Designing a minibinder against a DUF6876 domain-containing protein

The target is a DUF6876 domain-containing protein from Acetobacteraceae, possibly a single domain of it: MSIENITQANLSQFTGTVNYTRFMGNLLLTDGVMFLVKNRAGWILDIIVSVRCLPSIKAEEKEFWTLKVDLEAHTAVITATDGDKGDGPIQLYRQVINYTDFPLKELKLYVIEEGPYKVVMLNSEW

The starting design is a minibinder of 66 residues: MSKRERVLDRAVKELAKYWKKKGGPHNASYEDHGKILMNIAKELGIKKPAELVWFTAEAFRRYRLQ

Predicted complex (target, then binder):
């Protein structure tokens, strides 16, 4: 399992999901998210899950997660928003990542409410 | 072993104990995780949401990689 397997070509293959992997509580993971976990990028999921444990973070039907990476500095910023509801997107969470070997400039994920579950997916899987 | 490392190690052990009590992580509540981890994180002076998320994510990461 290697972070080098995380390429735009490999991620673009995840256009939907065959399986849902159940995680903590009501969280379901798509095949694309499991690919990240299996290739040393599971820390992204750990952040998304951990935000749910905070009492101060408000629930949303849709969460838009963006990881932006400075490939030269090996730093990143991860943010979550509720989308643009006409007044611009509201930031739900923001974290500076002081070091990462994540190999892409940008990764987008969604957390989408589906009945009693929340599904974490790559943007290409929506 | 540093204080940070000792506190994180205990956080991982408390998560494992909680999950065993519940019969697995599927029966876990996010609120209970937050209460358990916030109580432990106080030993490091952690009060801000971003610091708590970092602490919680590191505990989850360590548990996953055991």
């Amino acid at each position: 399992m290697s972070i080098e397997n995380i390429t735009q070509a490999n991620l673009s293959q995840f256009t939907g999901t065959v399986n849902y992997t159940r995680f903590m509580g009501n969280l379901l993971l798509t095949d694309g998210v499991m690919f990240l976990v299996k290739n040393r990028a599971g820390w992204i999921l750990d952040i998304i899950v951990s935000v749910r444990c905070l009492p101060s973070i408000k629930a949303e039907e849709k969460e838009f997660w963006t990881l932006k990476v400075d490939l030269e500095a090996h730093t990143a910023v991860i943010t979550a928003t509720d989308g643009d509801k006409g007044d611009g997107p509201i930031q739900l969470y923001r974290q500076v990542i002081n070091y990462t070997d994540f190999p892409l400039k940008e990764l987008k994920l969604y957390v989408i409410e589906e009945g009693p579950y929340k599904v974490v997916m790559l943007n290409s899987e929506w | 072993m540093s204080k940070r490392e000792r506190v994180l190690d205990r956080a991982v052990k408390e998560l494992a104990k909680y999950w065993k009590k519940k019969g697995g992580p599927h029966n876990a509540s996010y609120e209970d995780h937050g209460k358990i981890l916030m109580n432990i994180a106080k030993e490091l002076g952690i009060k801000k949401p971003a610091e708590l998320v970092w602490f919680t994510a590191e505990a989850f990461r360590r548990y996953r990689l055991q």

The site centres on a target helix bearing Asp46, Ile47, Val49, Ser50, Arg52 and Cys53, followed by a loop with Leu54 and Pro55. It is flanked by a strand and turn running from Arg22 to Leu27, and by a strand carrying Tyr93 and Gln95. The binder lays its third helix against the target helix, while its first two helices and the loop between them gather around target Met24.

All structures and binding outcomes described here are computed rather than measured. Each variant applies its edits to the best design so far, beginning with the starting binder.

1. His33Arg changes a residue in the binder's second helix that rests against target Met24 and Cys53. Predicted affinity is lower, and the starting design stays. The variant has no reliable modelled pose, so its contacts are unknown. A long, charged side chain may be poorly suited to these two largely nonpolar neighbours.

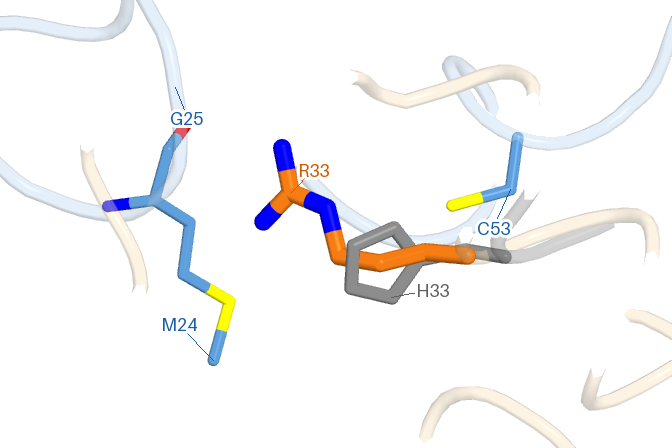
His33Arg, with the old side chain in gray, the new one in orange, and target Met24, Gly25 and Cys53 in blue. The close-ups each come from a single predicted structure, whose polar contacts are dashed; only those that persist from model to model count as bonds in the text.

2. Gly34Val and Val53Ala come together. Binder Gly34, in the second helix, only grazes target Cys53, while binder Val53, in the third, sits against target Val51, Leu54 and Tyr93. The pair gives much lower predicted affinity and is dropped. The binder cannot be placed with confidence. Valine may crowd the space that glycine leaves, and alanine may give up nonpolar packing, but the two effects cannot be separated.

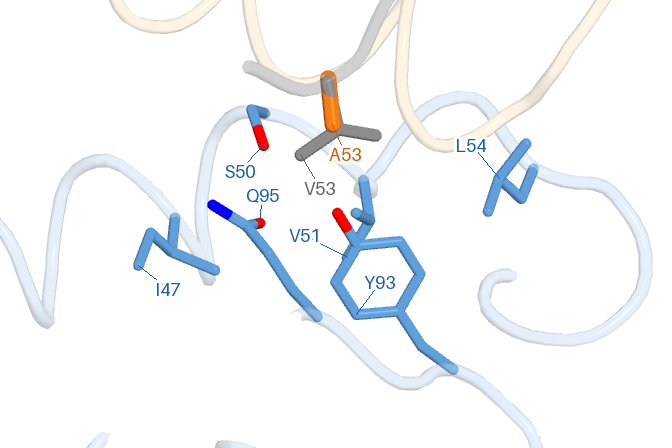
Val53Ala beside target residues including Val51, Leu54 and Tyr93.

3. Tyr30His is paired with Arg61His. Binder Tyr30, in the second helix, touches target Met24, Arg52 and Cys53 and hydrogen-bonds to the Met24 backbone. Binder Arg61, in the third, just reaches target Trp43 and Asp46. Predicted affinity is lower, so neither edit is kept. His30 hydrogen-bonds to target Asn26 and still meets Arg52, but no longer Met24 or Cys53. Elsewhere, the backbone of binder His26 gains a hydrogen bond to target Arg22, that of binder Ala57 loses one to target Ser50, and binder His33 leaves target Met24. Reduced packing is a plausible cause, though either edit could be responsible.

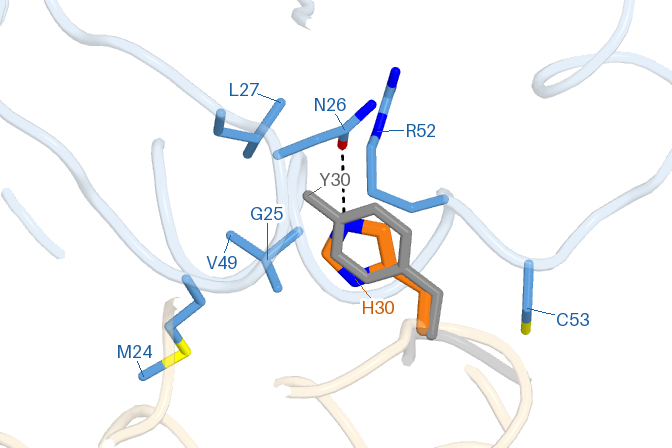
Tyr30His among target residues including Met24, Asn26, Arg52 and Cys53.

4. His26Glu and Thr56Met alter the binder's loop and third helix. His26 lies against target Arg22 and hydrogen-bonds to the backbone of target Phe23, while Thr56 touches target Ser50. Predicted affinity is much higher, and this becomes the best design so far. Glu26 stays against Arg22 without the bond to Phe23, Met56 reaches target Cys53 and Leu54 as well as Ser50, and binder Arg64 gains contact with Phe23. Glutamate may complement the charge of Arg22, although no salt bridge is modelled, and methionine may cover more nonpolar surface. Neither edit can take the credit alone.

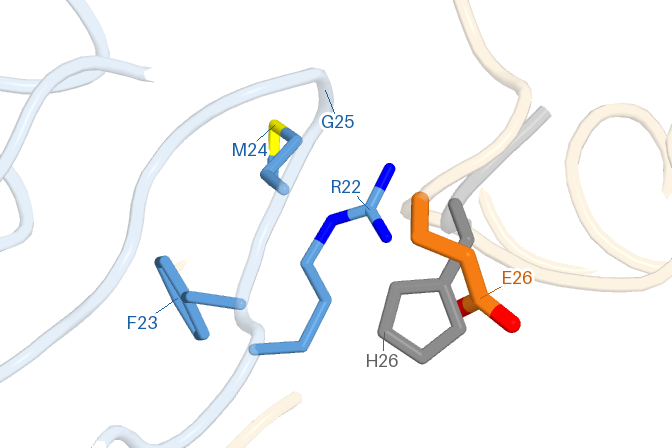
His26Glu beside target Arg22, Phe23, Met24 and Gly25.

5. His33Met returns to the binder histidine that touches target Met24 and Cys53. The edit brings much higher predicted affinity and is carried forward. Met33 contacts only Cys53, and binder Tyr30 gains a hydrogen bond to the backbone of target Asn26. Since methionine does better than histidine and arginine does worse, the likely lesson is that this spot prefers an uncharged, nonpolar side chain, which costs less to withdraw from water.

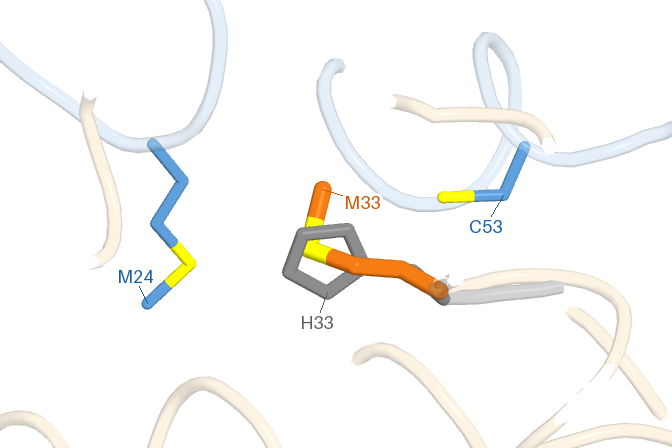
His33Met with target Met24 and Cys53.

6. Trp54Gln replaces a large aromatic residue in the binder's third helix that only brushes target Gln95. Predicted affinity is about the same, and tryptophan stays. Gln54 makes marginal contact with target Gln95 and Val96, which suggests that neither side chain contributes much at this edge of the site.

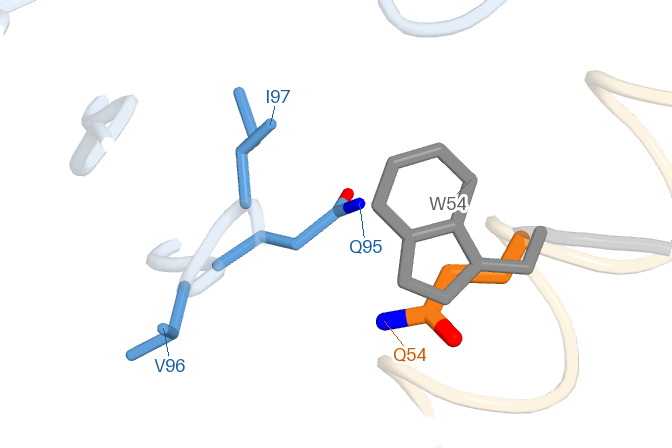
Trp54Gln near target Gln95, Val96 and Ile97.

7. Trp54Asn is combined with Ala57Lys, also in the third helix. Binder Trp54 skims target Gln95, while Ala57 sits against target Asp46 and Ile47 and hydrogen-bonds through its backbone to target Ser50. There is little change in predicted affinity, and neither edit is kept. Asn54 hydrogen-bonds to Gln95, binder Ala50 now touches that same residue, and Lys57 keeps the alanine's contacts. The lysine forms no modelled salt bridge with Asp46, a reminder that nearby opposite charges need not pair.

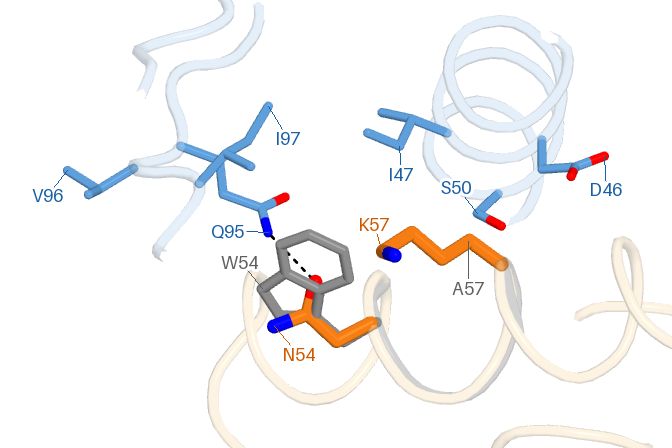
Ala57Lys and Trp54Asn with target residues including Asp46, Ile47, Ser50 and Gln95.

8. Ala50Glu puts a charge in the binder's third helix, where alanine scarcely reaches target Tyr93 and Gln95. Predicted affinity is essentially unchanged, so alanine remains. Glu50 hydrogen-bonds to Gln95 through its backbone, an interaction that needs no particular side chain. The carboxylate appears to add little.

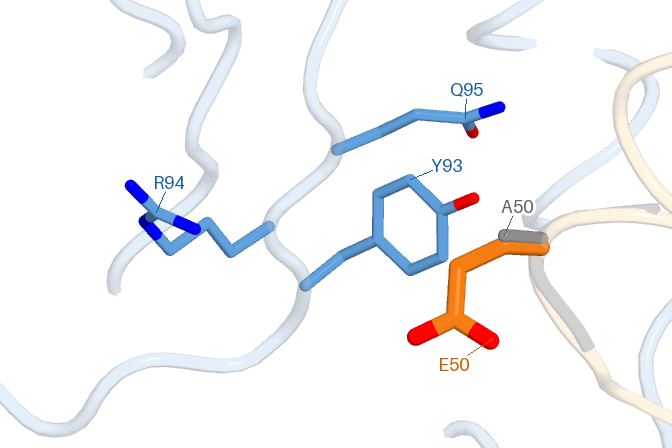
Ala50Glu beside target Tyr93, Arg94 and Gln95.

9. Arg64His changes a residue near the end of the binder's third helix that touches target Phe23 and Gly42 and forms a salt bridge with target Asp46. This variant has lower predicted affinity and is set aside. His64 contacts target Phe23 and Met24 and hydrogen-bonds to Asp46, while binder Phe60 loses contact with target Cys53. A shorter, mostly neutral histidine probably cannot replace arginine's charge pairing.

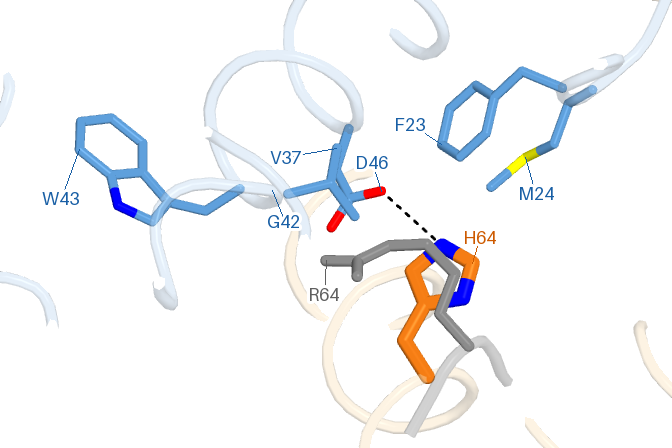
Arg64His among target residues including Phe23, Met24, Gly42 and Asp46.

10. Trp19Phe shrinks an aromatic residue in the binder's first helix that leans on target Met24. Predicted affinity is higher, making this the best design so far. Phe19 still meets Met24, binder Pro25 now touches it too, and binder Tyr30 settles against target Asn26. The smaller ring may let its neighbours fit more closely around the target's turn, since its own contact does not explain the gain.

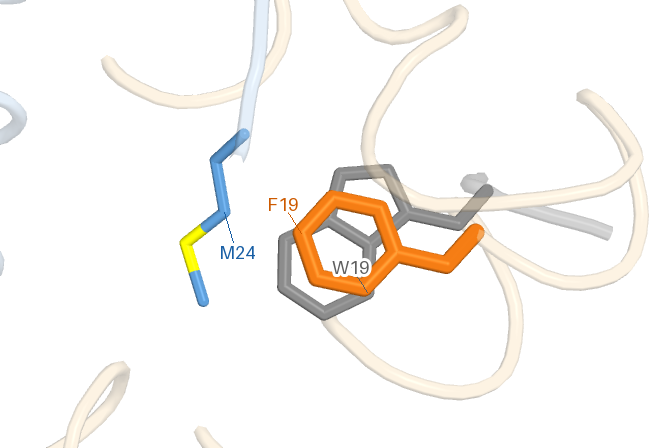
Trp19Phe with target Met24.

11. Arg61Ser shortens the binder residue lying at the fringe of target Trp43 and Asp46. Predicted affinity holds about level, and the edit is not kept. Ser61 only grazes Asp46. Binder Trp54 gains contact with target Ile47, while binder Leu52 loses target Leu54. Unlike Arg64, this arginine seems to contribute little through its charge.

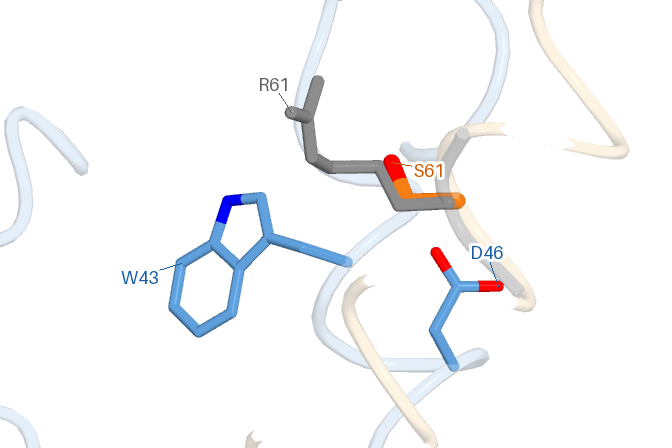
Arg61Ser near target Trp43 and Asp46.

12. Tyr30Leu comes with Ala50Glu. In the best design so far, binder Tyr30 touches target Gly25, Asn26, Arg52 and Cys53 and hydrogen-bonds to Asn26, while Ala50 rests on target Gln95 and bonds to it through its own backbone. The predicted affinity is similar, and both edits are left behind. Leu30 keeps Arg52 and Cys53 without the hydrogen bonds, and Glu50 merely brushes target Tyr93. Nearby packing shifts: binder Met33 gains target Met24, binder Met38 gains target Leu54, and binder Val53 trades target Leu54 and Gln95 for Ile47. Packing may matter more than hydrogen bonding at position 30, although the second edit and these shifts could mask a loss.

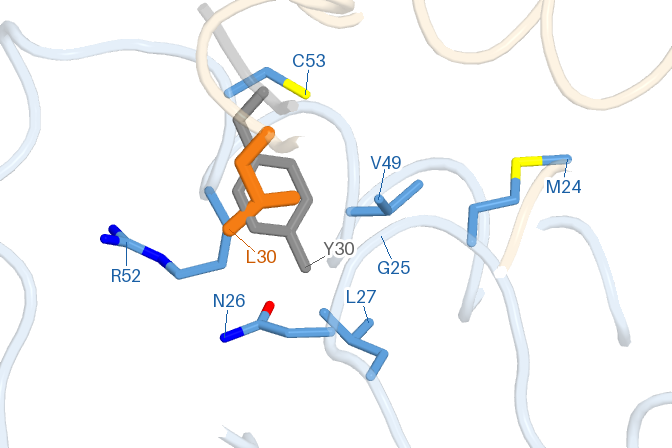
Tyr30Leu among target residues including Gly25, Asn26, Arg52 and Cys53.

13. Phe60Tyr and Arg61His alter neighbours in the binder's third helix. Phe60 sits among target Met24, Asp46, Val49, Ser50 and Cys53, whereas Arg61 hardly meets target Trp43 and Asp46. Predicted affinity comes out lower, and the pair is dropped. Tyr60 keeps the same partners, His61 skims Asp46, and binder Leu52 loses target Leu54, so the contacts explain little. Burying a hydroxyl without a hydrogen-bond partner may be costly. However, Arg61His appears only in variants that fare worse, and tolerance of serine there does not rule out harm from histidine.

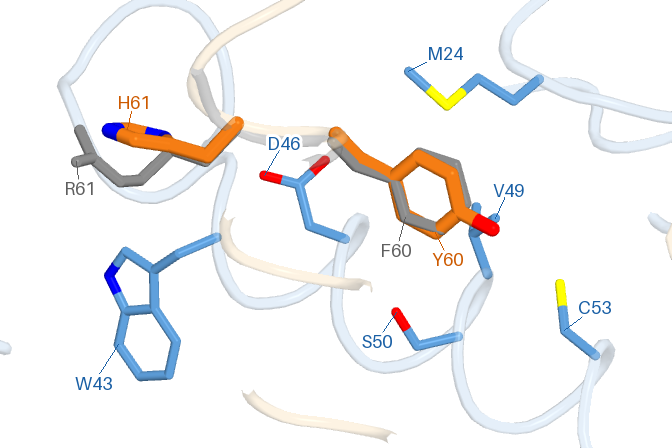
Phe60Tyr and Arg61His with target Met24, Trp43, Asp46, Val49, Ser50 and Cys53.

14. Pro25Tyr replaces a binder loop residue that touches target Met24 and shares a backbone-to-backbone hydrogen bond with target Gly25. The result is lower predicted affinity, so proline stays. Tyr25 keeps both interactions and adds target Phe23. Binder Tyr30 and Met33 gain contact with Met24, and Met33 with target Val49, but Tyr30 loses its packing against Gly25 and target Asn26 and its bond to the Asn26 backbone. Proline's rigidity may hold the loop in a shape worth more than the added contacts.

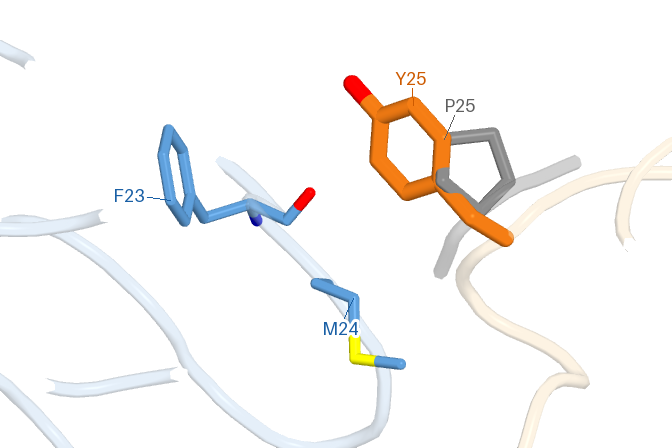
Pro25Tyr beside target Phe23 and Met24.

15. Leu52Ile moves the branch point of a side chain in the binder's third helix that lies against target Leu54. Predicted affinity barely moves, and leucine is retained. Ile52 makes only glancing contact with Leu54, suggesting that close packing here is a minor contribution.

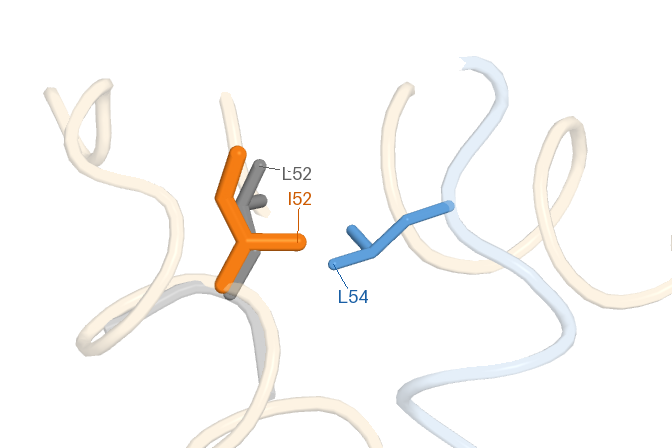
Leu52Ile with target Leu54.

16. Trp54Asp replaces the binder tryptophan, which in the best design so far rests on target Gln95 and Ile97. Predicted affinity stays about the same, and the edit is not adopted. Asp54 hydrogen-bonds to Gln95, while binder Val53 exchanges contact with Gln95 for target Ile47. Together with the glutamine and asparagine variants, this points to a tolerant, probably exposed position.

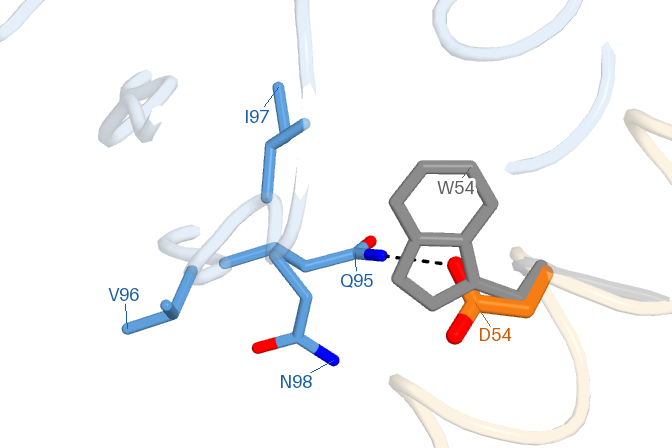
Trp54Asp near target Gln95, Val96, Ile97 and Asn98.

The best design overall is variant 10, which carries Trp19Phe, His26Glu, His33Met and Thr56Met and has much higher predicted affinity than the start. Its interface is modelled with confidence.

Its sequence is: MSKRERVLDRAVKELAKYFKKKGGPENASYEDMGKILMNIAKELGIKKPAELVWFMAEAFRRYRLQ

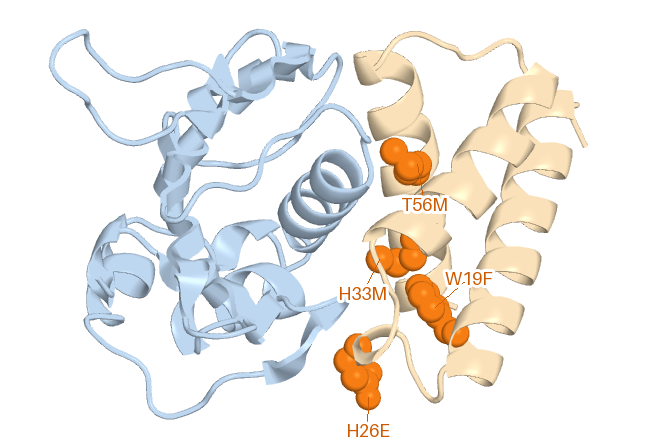
The final complex, with the target in pale blue, the binder in pale orange and the side chains that differ from the start as orange spheres.

The predictions favor a binder that covers the target's Met24, Cys53 and Leu54 with well-fitted nonpolar side chains. The clearest evidence, from single edits, supports methionine at binder position 33, phenylalanine over tryptophan at 19, and proline in the loop at 25. Along the binder's third helix, Val53, Met56 and Phe60 are favored, as is Gly34 in the second, though each is tested only in a paired edit. Position 30 appears to need a side chain that packs against target Arg52 and Cys53, as tyrosine and leucine both do.

Around this core, the predictions favor arginine at binder position 64 to pair with target Asp46 and, less certainly, glutamate at 26 beside target Arg22. Binder positions 50, 52, 54 and 57 accept the substitutions tried, and 61 accepts serine, while new hydrogen bonds to target Gln95 bring no clear predicted gain. The edits to avoid are arginine at 33, tyrosine in place of the loop proline, and loss of the salt bridge at 64. The paired edits also argue for caution with added bulk at 34, a smaller side chain at 53, a hydroxyl at 60, and histidine at 30 or 61.